Client: What is the target, and where does the binder sit?

Consultant: It is a protein disulfide-isomerase from sharks (Selachii), possibly just one domain. The site is mostly helices and loops, with a hydrophobic patch bordered by charged side chains. The binder is a 64-residue minibinder with two helices.

Client: Here is the target sequence: MTPQTLILLTLLSLNSIWAEDEVINKGEGEENPDDEEKQFEKPNSLKDTPRRIWYLKNVSATEDFINEASICVIGFIKDLESGDAMTFNDLVDIVRNLPFAITSDSAIWEKYNISQNTISLFKKFDEGRVDFPFNDGELDHDQIIPFLRQNEMRLVIEYNHLDASQIFRSGIPIHLLLLVSKRSAQYRPLLKQLKTVAPEFRGKVIFILVDTDVKGNSRVSSYFKVKEVEYPSLCLFHVATEAVAVMKASNISSDSLREFCTNFMEGKDTSTIKPPRPPSEEL

And here is the starting design: SSESLLEMLRELDRGLEEFIEEWYRRRRENGSSSSSSSEDDEDDLAWALFEFYVNFMREWRRRQ

Modelled complex:
């Protein structure tokens, strides 16, 4: 397994999305499905096939490219032979979990209100679109890779053990977990509170939904020493320091949730950041 | 800084890949993958990755 294995786990959700007929320049190995995708075995075809950037020639192809995946990247670059275009092309092999396209077509630029070189992340969720405009000759990986990594994530990620590596790939050390049953009347209000607050913490805290009705997810509750009677619960975890704070989530307001996150990030006032509860205390 | 973040992300990506490769290699050598359900193996991998990530982030922070 290569560095591409973790990128591959993210790409497994993307490879089924590429549409051959909607892109002018097809990527080699366009159907790189792996018989063993669900077991984290790397697909042989992705390993041996260079990834390609899609060149978009018209608005129809662009609409199809955007609609084919839940998330994609388009480089609006005036000169496709420029250093900026070369820097953008390199991203295909660095950020392998996202589909990439490039275009200098004026009709496409006009359709999407682009007036200067821009990298845009298109999503079927959350903000819908996030733009990174740049001046000629100024695109570099130090800025664009963190931008993509931070904005490719959903504001609230539903935990799934198959996709756990995407959480870690972000490198964001603070995780907020909501432990709740989707059958609970509190589920929709709590999810709404998370979605309201999460934008303020993009790049700083990952907001994670843990469905307590899923059989394997009890292991998450056990790690944080949260008993079923305490649901719904909020857990903050700092991966690098292993600091933990746990609180009851019932009827929490956006202001209280924001304060919980902010206090944890500041690491002050230990009375507001609680250590993990021993299992014996729950008896 | 953005340079430090990018450097960390590159090291993390490489480390995660190497860990997954070694994890699967060990399971093939021990033959254990054929004796357990794929769902149990995937959950075990997810937790092994989490432990790797905790160790990685702790060590990276220490070096800063």
């Amino acid at each position: 397994m290569t560095p591409q294995t973790l990128i591959l786990l993210t790409l497994l959700s993307l490879n089924s999305i590429w549409a051959e007929d909607e892109v002018i320049n097809k990527g080699e190995g366009e159907e790189n499905p792996d018989d063993e995708e669900k077991q984290f075995e790397k697909p042989n075809s992705l390993k041996d096939t260079p990834r390609r950037i899609w060149y978009l020639k018209n608005v129809s192809a662009t609409e199809d490219f955007i609609n084919e995946a839940s998330i994609c990247v388009i480089g609006f670059i005036k000169d496709l032979e420029s250093g900026d275009a070369m820097t953008f092309n390199d991203l295909v092999d660095i950020v392998r979990n996202l589909p990439f396209a490039i275009t200098s077509d004026s009709a496409i630029w006009e359709k999407y209100n682009i007036s200067q070189n821009t990298i845009s992340l298109f999503k079927k969720f959350d903000e819908g679109r996030v733009d990174f405009p740049f001046n000629d000759g100024e695109l570099d990986h130090d800025q664009i890779i963190p931008f993509l990594r931070q904005n490719e994530m959903r504001l609230v990620i539903e935990y799934n053990h198959l996709d756990a590596s995407q959480i870690f790939r972000s490198g964001i050390p603070i995780h907020l977990l909501l432990l709740v049953s989707k059958r609970s009347a509190q589920y929709r209000p709590l999810l709404k509170q998370l979605k309201t607050v999460a934008p303020e913490f993009r790049g700083k805290v990952i907001f994670i939904l843990v469905d307590t009705d899923v059989k394997g997810n009890s292991r998450v509750s056990s790690y944080f020493k949260v008993k079923e009677v305490e649901y719904p619960s909020l857990c903050l975890f700092h991966v690098a320091t292993e600091a933990v704070a746990v609180m009851k989530a019932s009827n929490i307001s956006s202001d209280s949730l924001r304060e919980f996150c902010t206090n944890f990030m500041e690491g002050k006032d230990t009375s507001t950041i609680k250590p993990p509860r021993p299992p014996s205390e729950e008896l | 800084s953005s340079e430090s973040l990018l450097e960390m992300l590159r090291e993390l990506d490489r480390g995660l890949e190497e860990f997954i490769e070694e994890w699967y290699r060990r399971r093939r050598e021990n033959g254990s993958s054929s004796s357990s359900s794929s769902e149990d193996d995937e959950d075990d991998l997810a937790w092994a990755l989490f432990e790797f990530y905790v160790n990685f982030m702790r060590e990276w922070r220490r070096r800063q």

Consultant: All the structures are computed, and every change in binding is a prediction rather than a measurement.

Client: The first trial pairs L9V with E39A. Binder Leu9 grazes target Arg149, Arg169, Ser170 and Gly171, while binder Glu39 brushes His161. What happens?

Consultant: Predicted binding is much weaker than for the starting design, our baseline, and no reliable pose emerges. Such light contacts don't explain the loss, and neither mutation can be singled out.

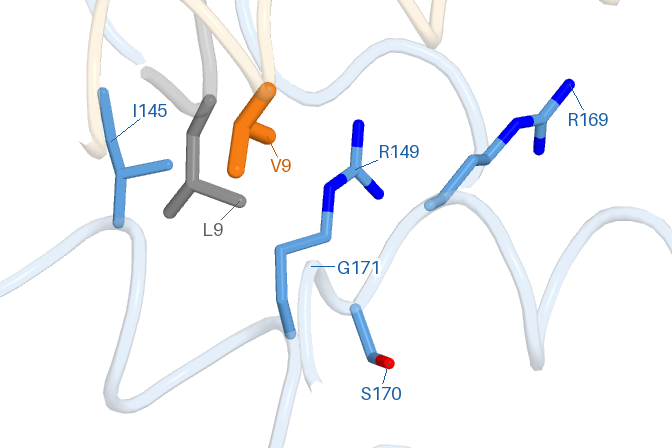
L9V near target Arg149, Arg169, Ser170 and Gly171, with the old side chain gray, the new one orange and target residues blue. These views use one predicted model apiece and draw its polar contacts as dashes; the text goes by what most predictions agree on, which may be fewer bonds.

Client: What about D13S? Binder Asp13 forms salt bridges with target Arg149 and Arg169.

Consultant: It is predicted to diminish binding sharply, leaving the binder's placement uncertain. A neutral serine cannot balance the arginines' positive charge, so those salt bridges probably help anchor the first helix.

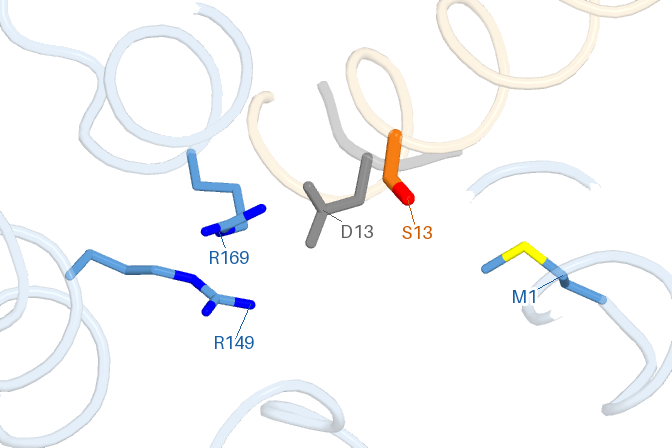
D13S with target Arg149 and Arg169.

Client: Next come Y24R and W47Y. Binder Tyr24 has no lasting contact with the target, and Trp47 lies against target Arg219, Val220 and Tyr223.

Consultant: The pair is predicted to bind far worse, without a dependable pose. Tyrosine may cover that surface less well than tryptophan's larger ring system, but Y24R could also contribute.

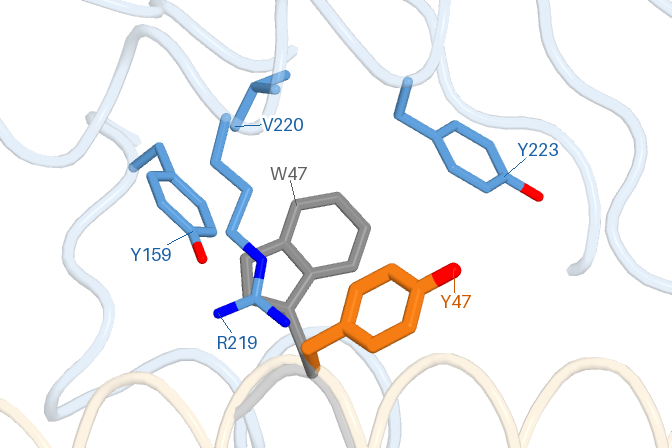
W47Y overlaid on the baseline pose, near target Arg219, Val220 and Tyr223.

Client: And E39K alone, at the binder glutamate that brushes target His161?

Consultant: In the predictions it scores far below the baseline, again with no trustworthy pose. Both variants that remove this negative charge fare badly, so the charge may matter, though the faint contact doesn't show why.

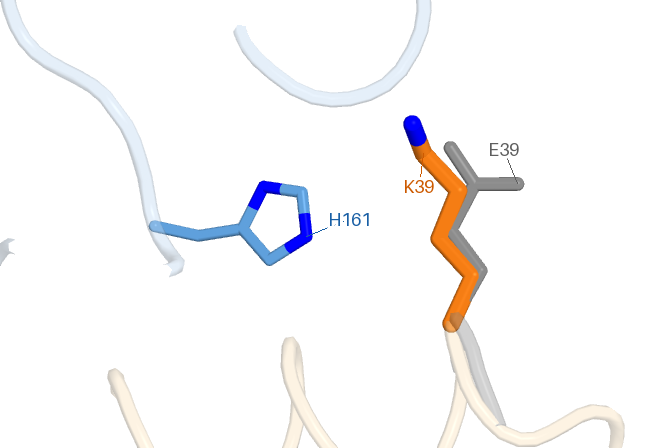
E39K overlaid on the baseline pose, beside target His161.

Client: How does M8S fare? Binder Met8 rests on target Gly171.

Consultant: It is predicted to impair binding severely. Ser8 makes no persistent contact, the binder shifts, and its Leu6 leaves target His141. Serine is probably too short to reach the backbone that glycine leaves exposed.

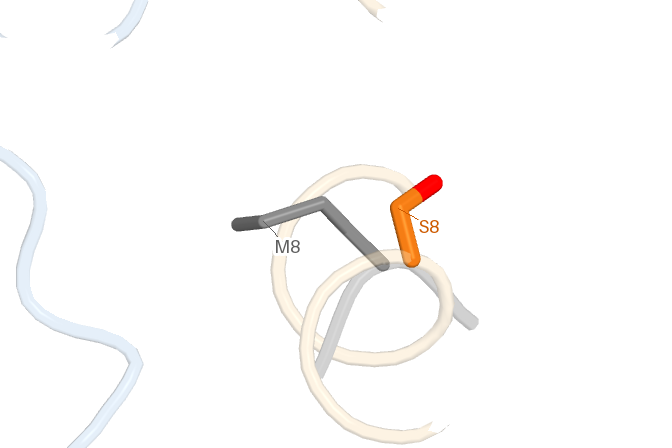
M8S, with the old binder overlaid on the new pose and no target residue close enough to draw.

Client: Now take E17L with V54Y. Binder Glu17 has no regular partner, and Val54 sits against target Val239 and Glu242.

Consultant: Predicted binding is far weaker, and the binder adopts a different pose. Leu17 just reaches target Leu11, while Tyr54 meets Phe168, Phe237 and Val239. The bulky ring may force the rearrangement, although losing the charge at position 17 could matter too.

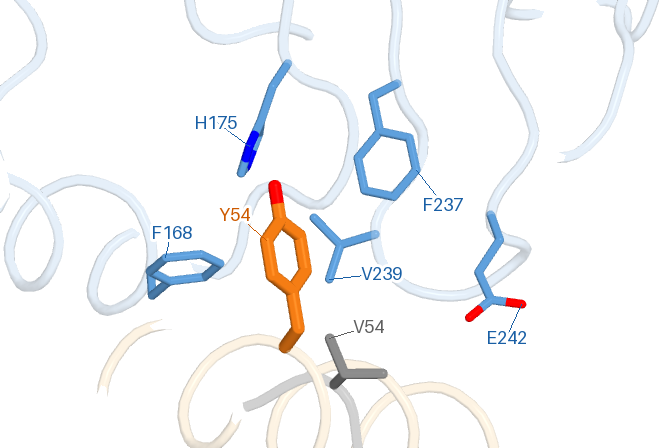
V54Y among target Phe168, Phe237, Val239 and Glu242.

Client: What does L6A do? Binder Leu6 contacts target His141, Asp142 and Ile145.

Consultant: It is predicted to boost binding, and becomes the baseline. The pose shifts, with Ala6 against target Asp142, Ile145 and Pro146. Binder Ser4 gains a hydrogen bond to Asp142, Leu9 settles onto Ile145 and Arg149, and binder Glu3 no longer sits near the like-charged Asp142. The smaller side chain seems to let the helix seat more favorably.

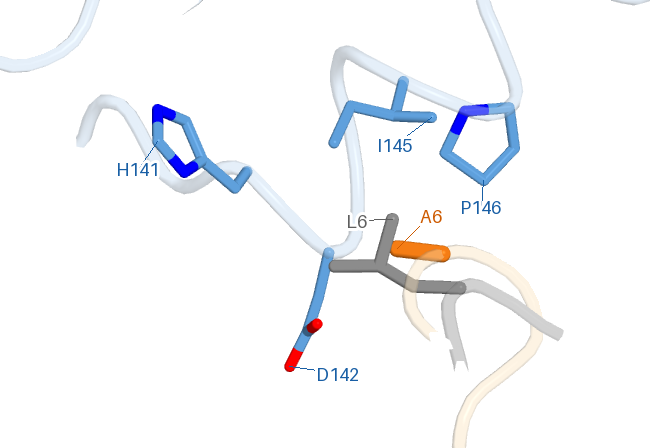
L6A with target His141, Asp142, Ile145 and Pro146.

Client: On that baseline, what about Y53G? Binder Tyr53 lies against target Phe168, Gly171 and Val239, and hydrogen-bonds to the backbone of Ile172.

Consultant: This variant is predicted to bind worse. Gly53 only skims Phe168, and as the binder moves, its Leu16 loses target Phe168 and Arg169, despite some new contacts elsewhere. The likely cost is the missing ring and hydrogen bond, and glycine also tends to destabilize helices.

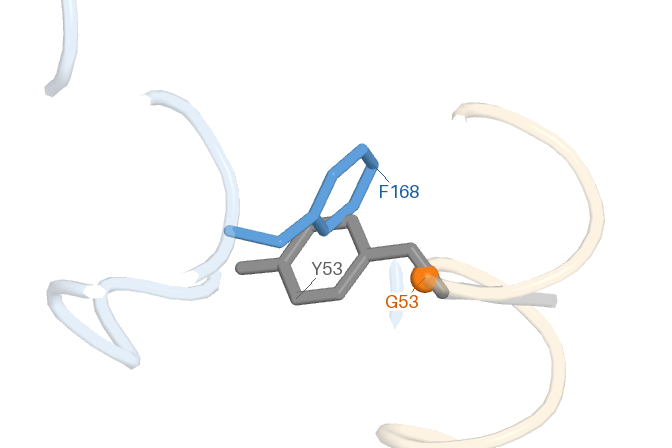
Y53G beside target Phe168, with the old binder overlaid on the new pose.

Client: Suppose Y53G comes with E42N. Besides Tyr53's contacts, that involves binder Glu42, which touches target His161 and Leu162.

Consultant: Predicted binding is again weaker than the baseline's. Asn42 hydrogen-bonds to His161, but Gly53 hardly reaches Phe168, and binder Leu16 again loses Phe168 and Arg169 in a shifted pose. The new bond apparently cannot make up for the tyrosine.

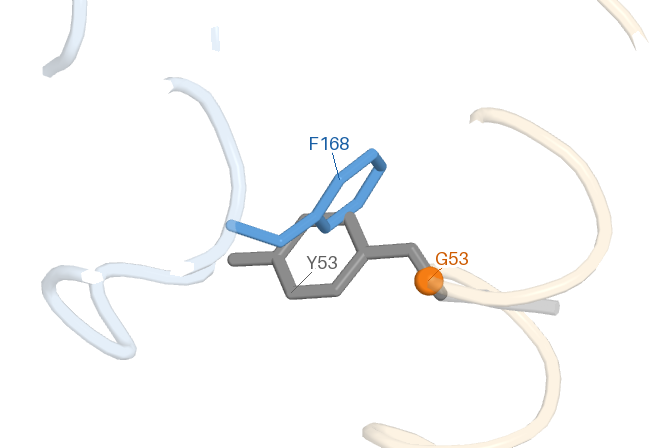
Y53G from the E42N pairing, beside target Phe168, with the old binder overlaid on the new pose.

Client: And R10Y? Binder Arg10 leans on target Ile94 and Ile145 and hydrogen-bonds to His141.

Consultant: Predicted binding is essentially unchanged, so the baseline stays. Tyr10 keeps only the Ile94 contact, which suggests that arginine's hydrogen bond is dispensable.

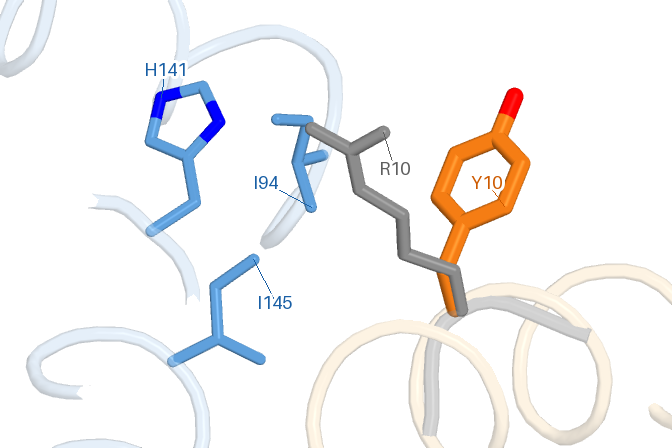
R10Y with target Ile94, His141 and Ile145.

Client: What about D43E, where binder Asp43 has a salt bridge with target Arg219?

Consultant: It is predicted to bind about as well as the baseline, and is not carried forward. Glu43 retains the bridge and touches target His161 as the pose adjusts. Either acid seems able to serve here.

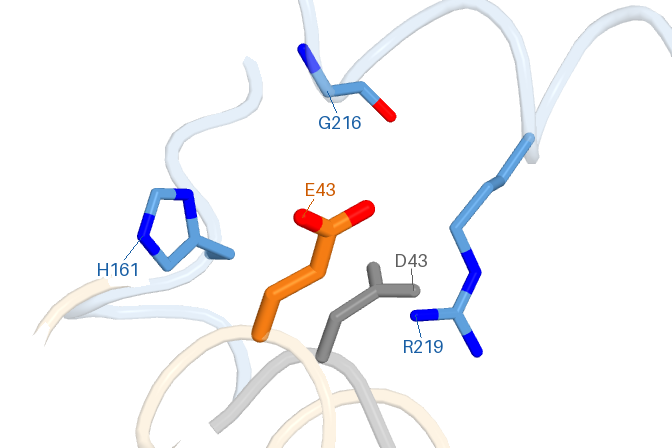
D43E near target His161 and Arg219.

Client: Then L12H. Binder Leu12 rests against target Arg169.

Consultant: That mutation is predicted to diminish binding greatly, and no convincing pose is found. Leucine can lie along the hydrocarbon part of an arginine side chain, a role the more polar histidine probably fills poorly.

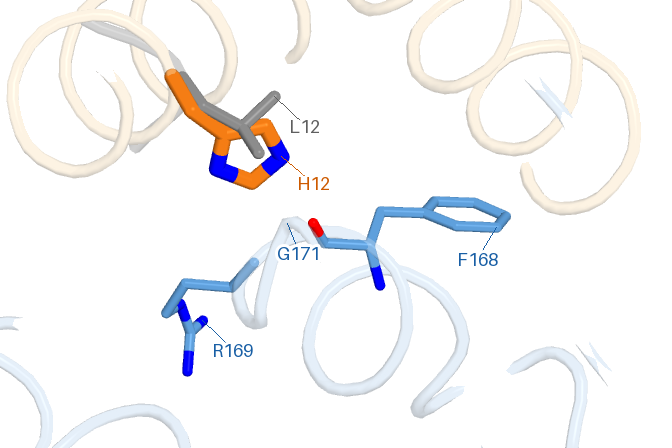
L12H overlaid on the baseline pose, near target Phe168, Arg169 and Gly171.

Client: How about R58D? Binder Arg58 makes a salt bridge with target Glu242.

Consultant: Its predicted binding is much weaker. Asp58 finds no stable partner and the binder shifts, also breaking the bridge between its Asp43 and target Arg219. Replacing attraction to Glu242 with a like charge plausibly unsettles the whole second helix.

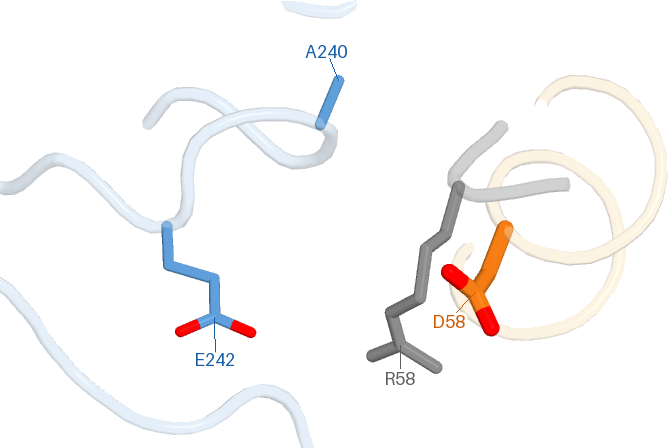
R58D with target Ala240 and Glu242.

Client: What if D13S and Y53G are combined? Binder Asp13 pairs with target Arg149 and Arg169, and Tyr53 contacts Phe168, Gly171, Ile172 and Val239.

Consultant: The combination scores far below the baseline in the predictions. In a different pose, Ser13 hydrogen-bonds to the backbone of target Ser165 and touches Phe168 and Arg169, while Gly53 holds on to nothing. Each mutation was unfavorable alone, and together they probably remove an anchor from each helix.

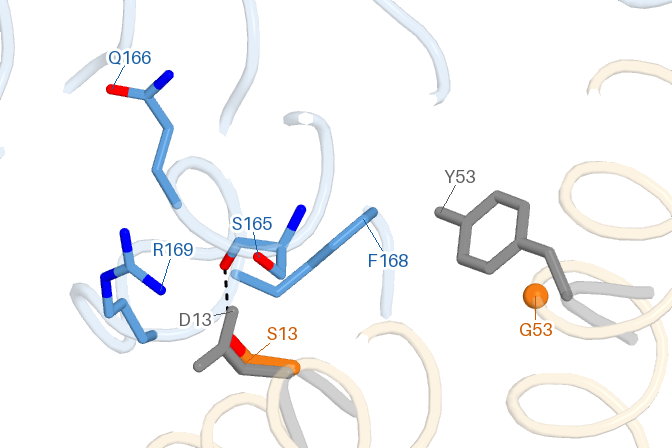
D13S and Y53G, with target Ser165, Phe168 and Arg169 drawn and the old binder overlaid on the new pose.

Client: Consider E17D with N55E. In this baseline, binder Glu17 has a salt bridge with target Arg96, and Asn55 has no consistent contact.

Consultant: Together they are predicted to improve binding, and both join L6A in the baseline. Asp17 bridges to Arg169 as well as Arg96, and Glu55 rests on target Ile7. With the shift in pose, binder Asp13 gains a backbone hydrogen bond to Arg169, and Phe52 meets target Thr10 and Leu11. The shorter acid may fit better between the arginines, but the credit cannot be divided between the mutations.

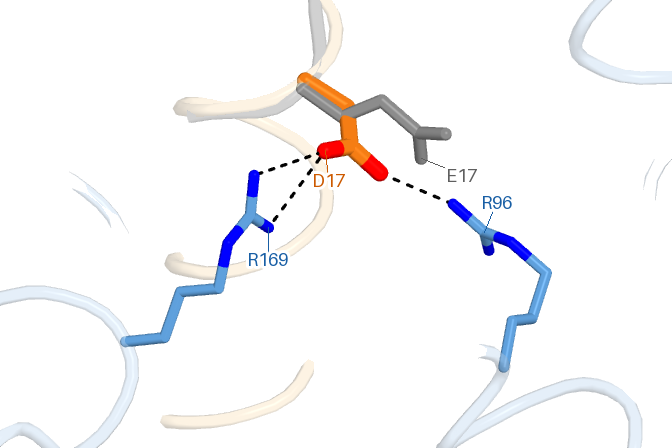
E17D with target Arg96 and Arg169, the old binder overlaid on the new pose.

Client: And E11L with L12Q? Binder Glu11 touches target Asn15 and hydrogen-bonds to its backbone, while Leu12 lies on Arg169.

Consultant: They are predicted to impair binding heavily. Leu11 contacts target Ile17 and Trp18, and Gln12 hydrogen-bonds to the backbone of Phe168 and Arg169. The binder moves, however, losing the hydrogen bonds from its Ser4 to Asp142 and its Asp13 to Arg169. As with L12H, a polar residue at position 12 may be the trouble, though E11L could share the blame.

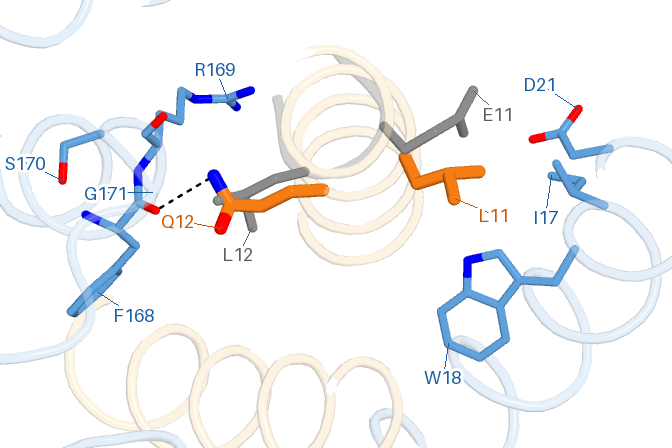
E11L and L12Q with target Ile17, Trp18, Phe168 and Arg169.

Client: Which design comes out best overall?

Consultant: The one carrying L6A, E17D and N55E. It is predicted to bind far better than the starting design, with a confidently modelled interface. Its sequence is: SSESLAEMLRELDRGLDEFIEEWYRRRRENGSSSSSSSEDDEDDLAWALFEFYVEFMREWRRRQ

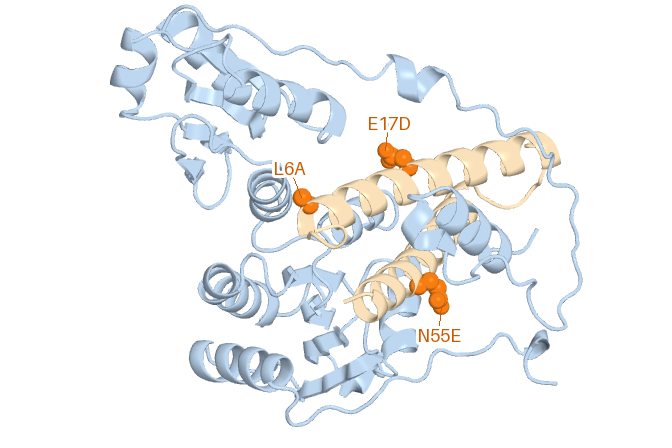
The final complex, with the target pale blue, the binder pale orange and the side chains that differ from the start as orange spheres.

Client: So what does this target want from a binder?

Consultant: The predictions favor a hydrophobic center with matched charges around it. On the binder's first helix, that means a small Ala6 against target Asp142, Ile145 and Pro146, nonpolar Met8 and Leu12, and acids at 13 and 17 facing target Arg149, Arg169 and Arg96. Asp17 is supported only in company with Glu55.

On the second helix, they favor Tyr53 against target Phe168 and Val239, Arg58 opposite Glu242, and Glu39 near His161. Trp47 and the compact Val54 look worth keeping, though they were changed only in pairs. Binder Leu16 and Phe50 also cover Phe168, but are untested. Position 43 accepts either acid opposite Arg219, and position 10 tolerates tyrosine.

The changes to avoid, by these predictions, are neutralizing Asp13, reversing the charge at 39 or 58, stripping away Tyr53's ring, and putting serine at 8 or histidine at 12. New contacts at a mutated position are no guarantee of a predicted gain, especially when the binder moves and gives up established ones.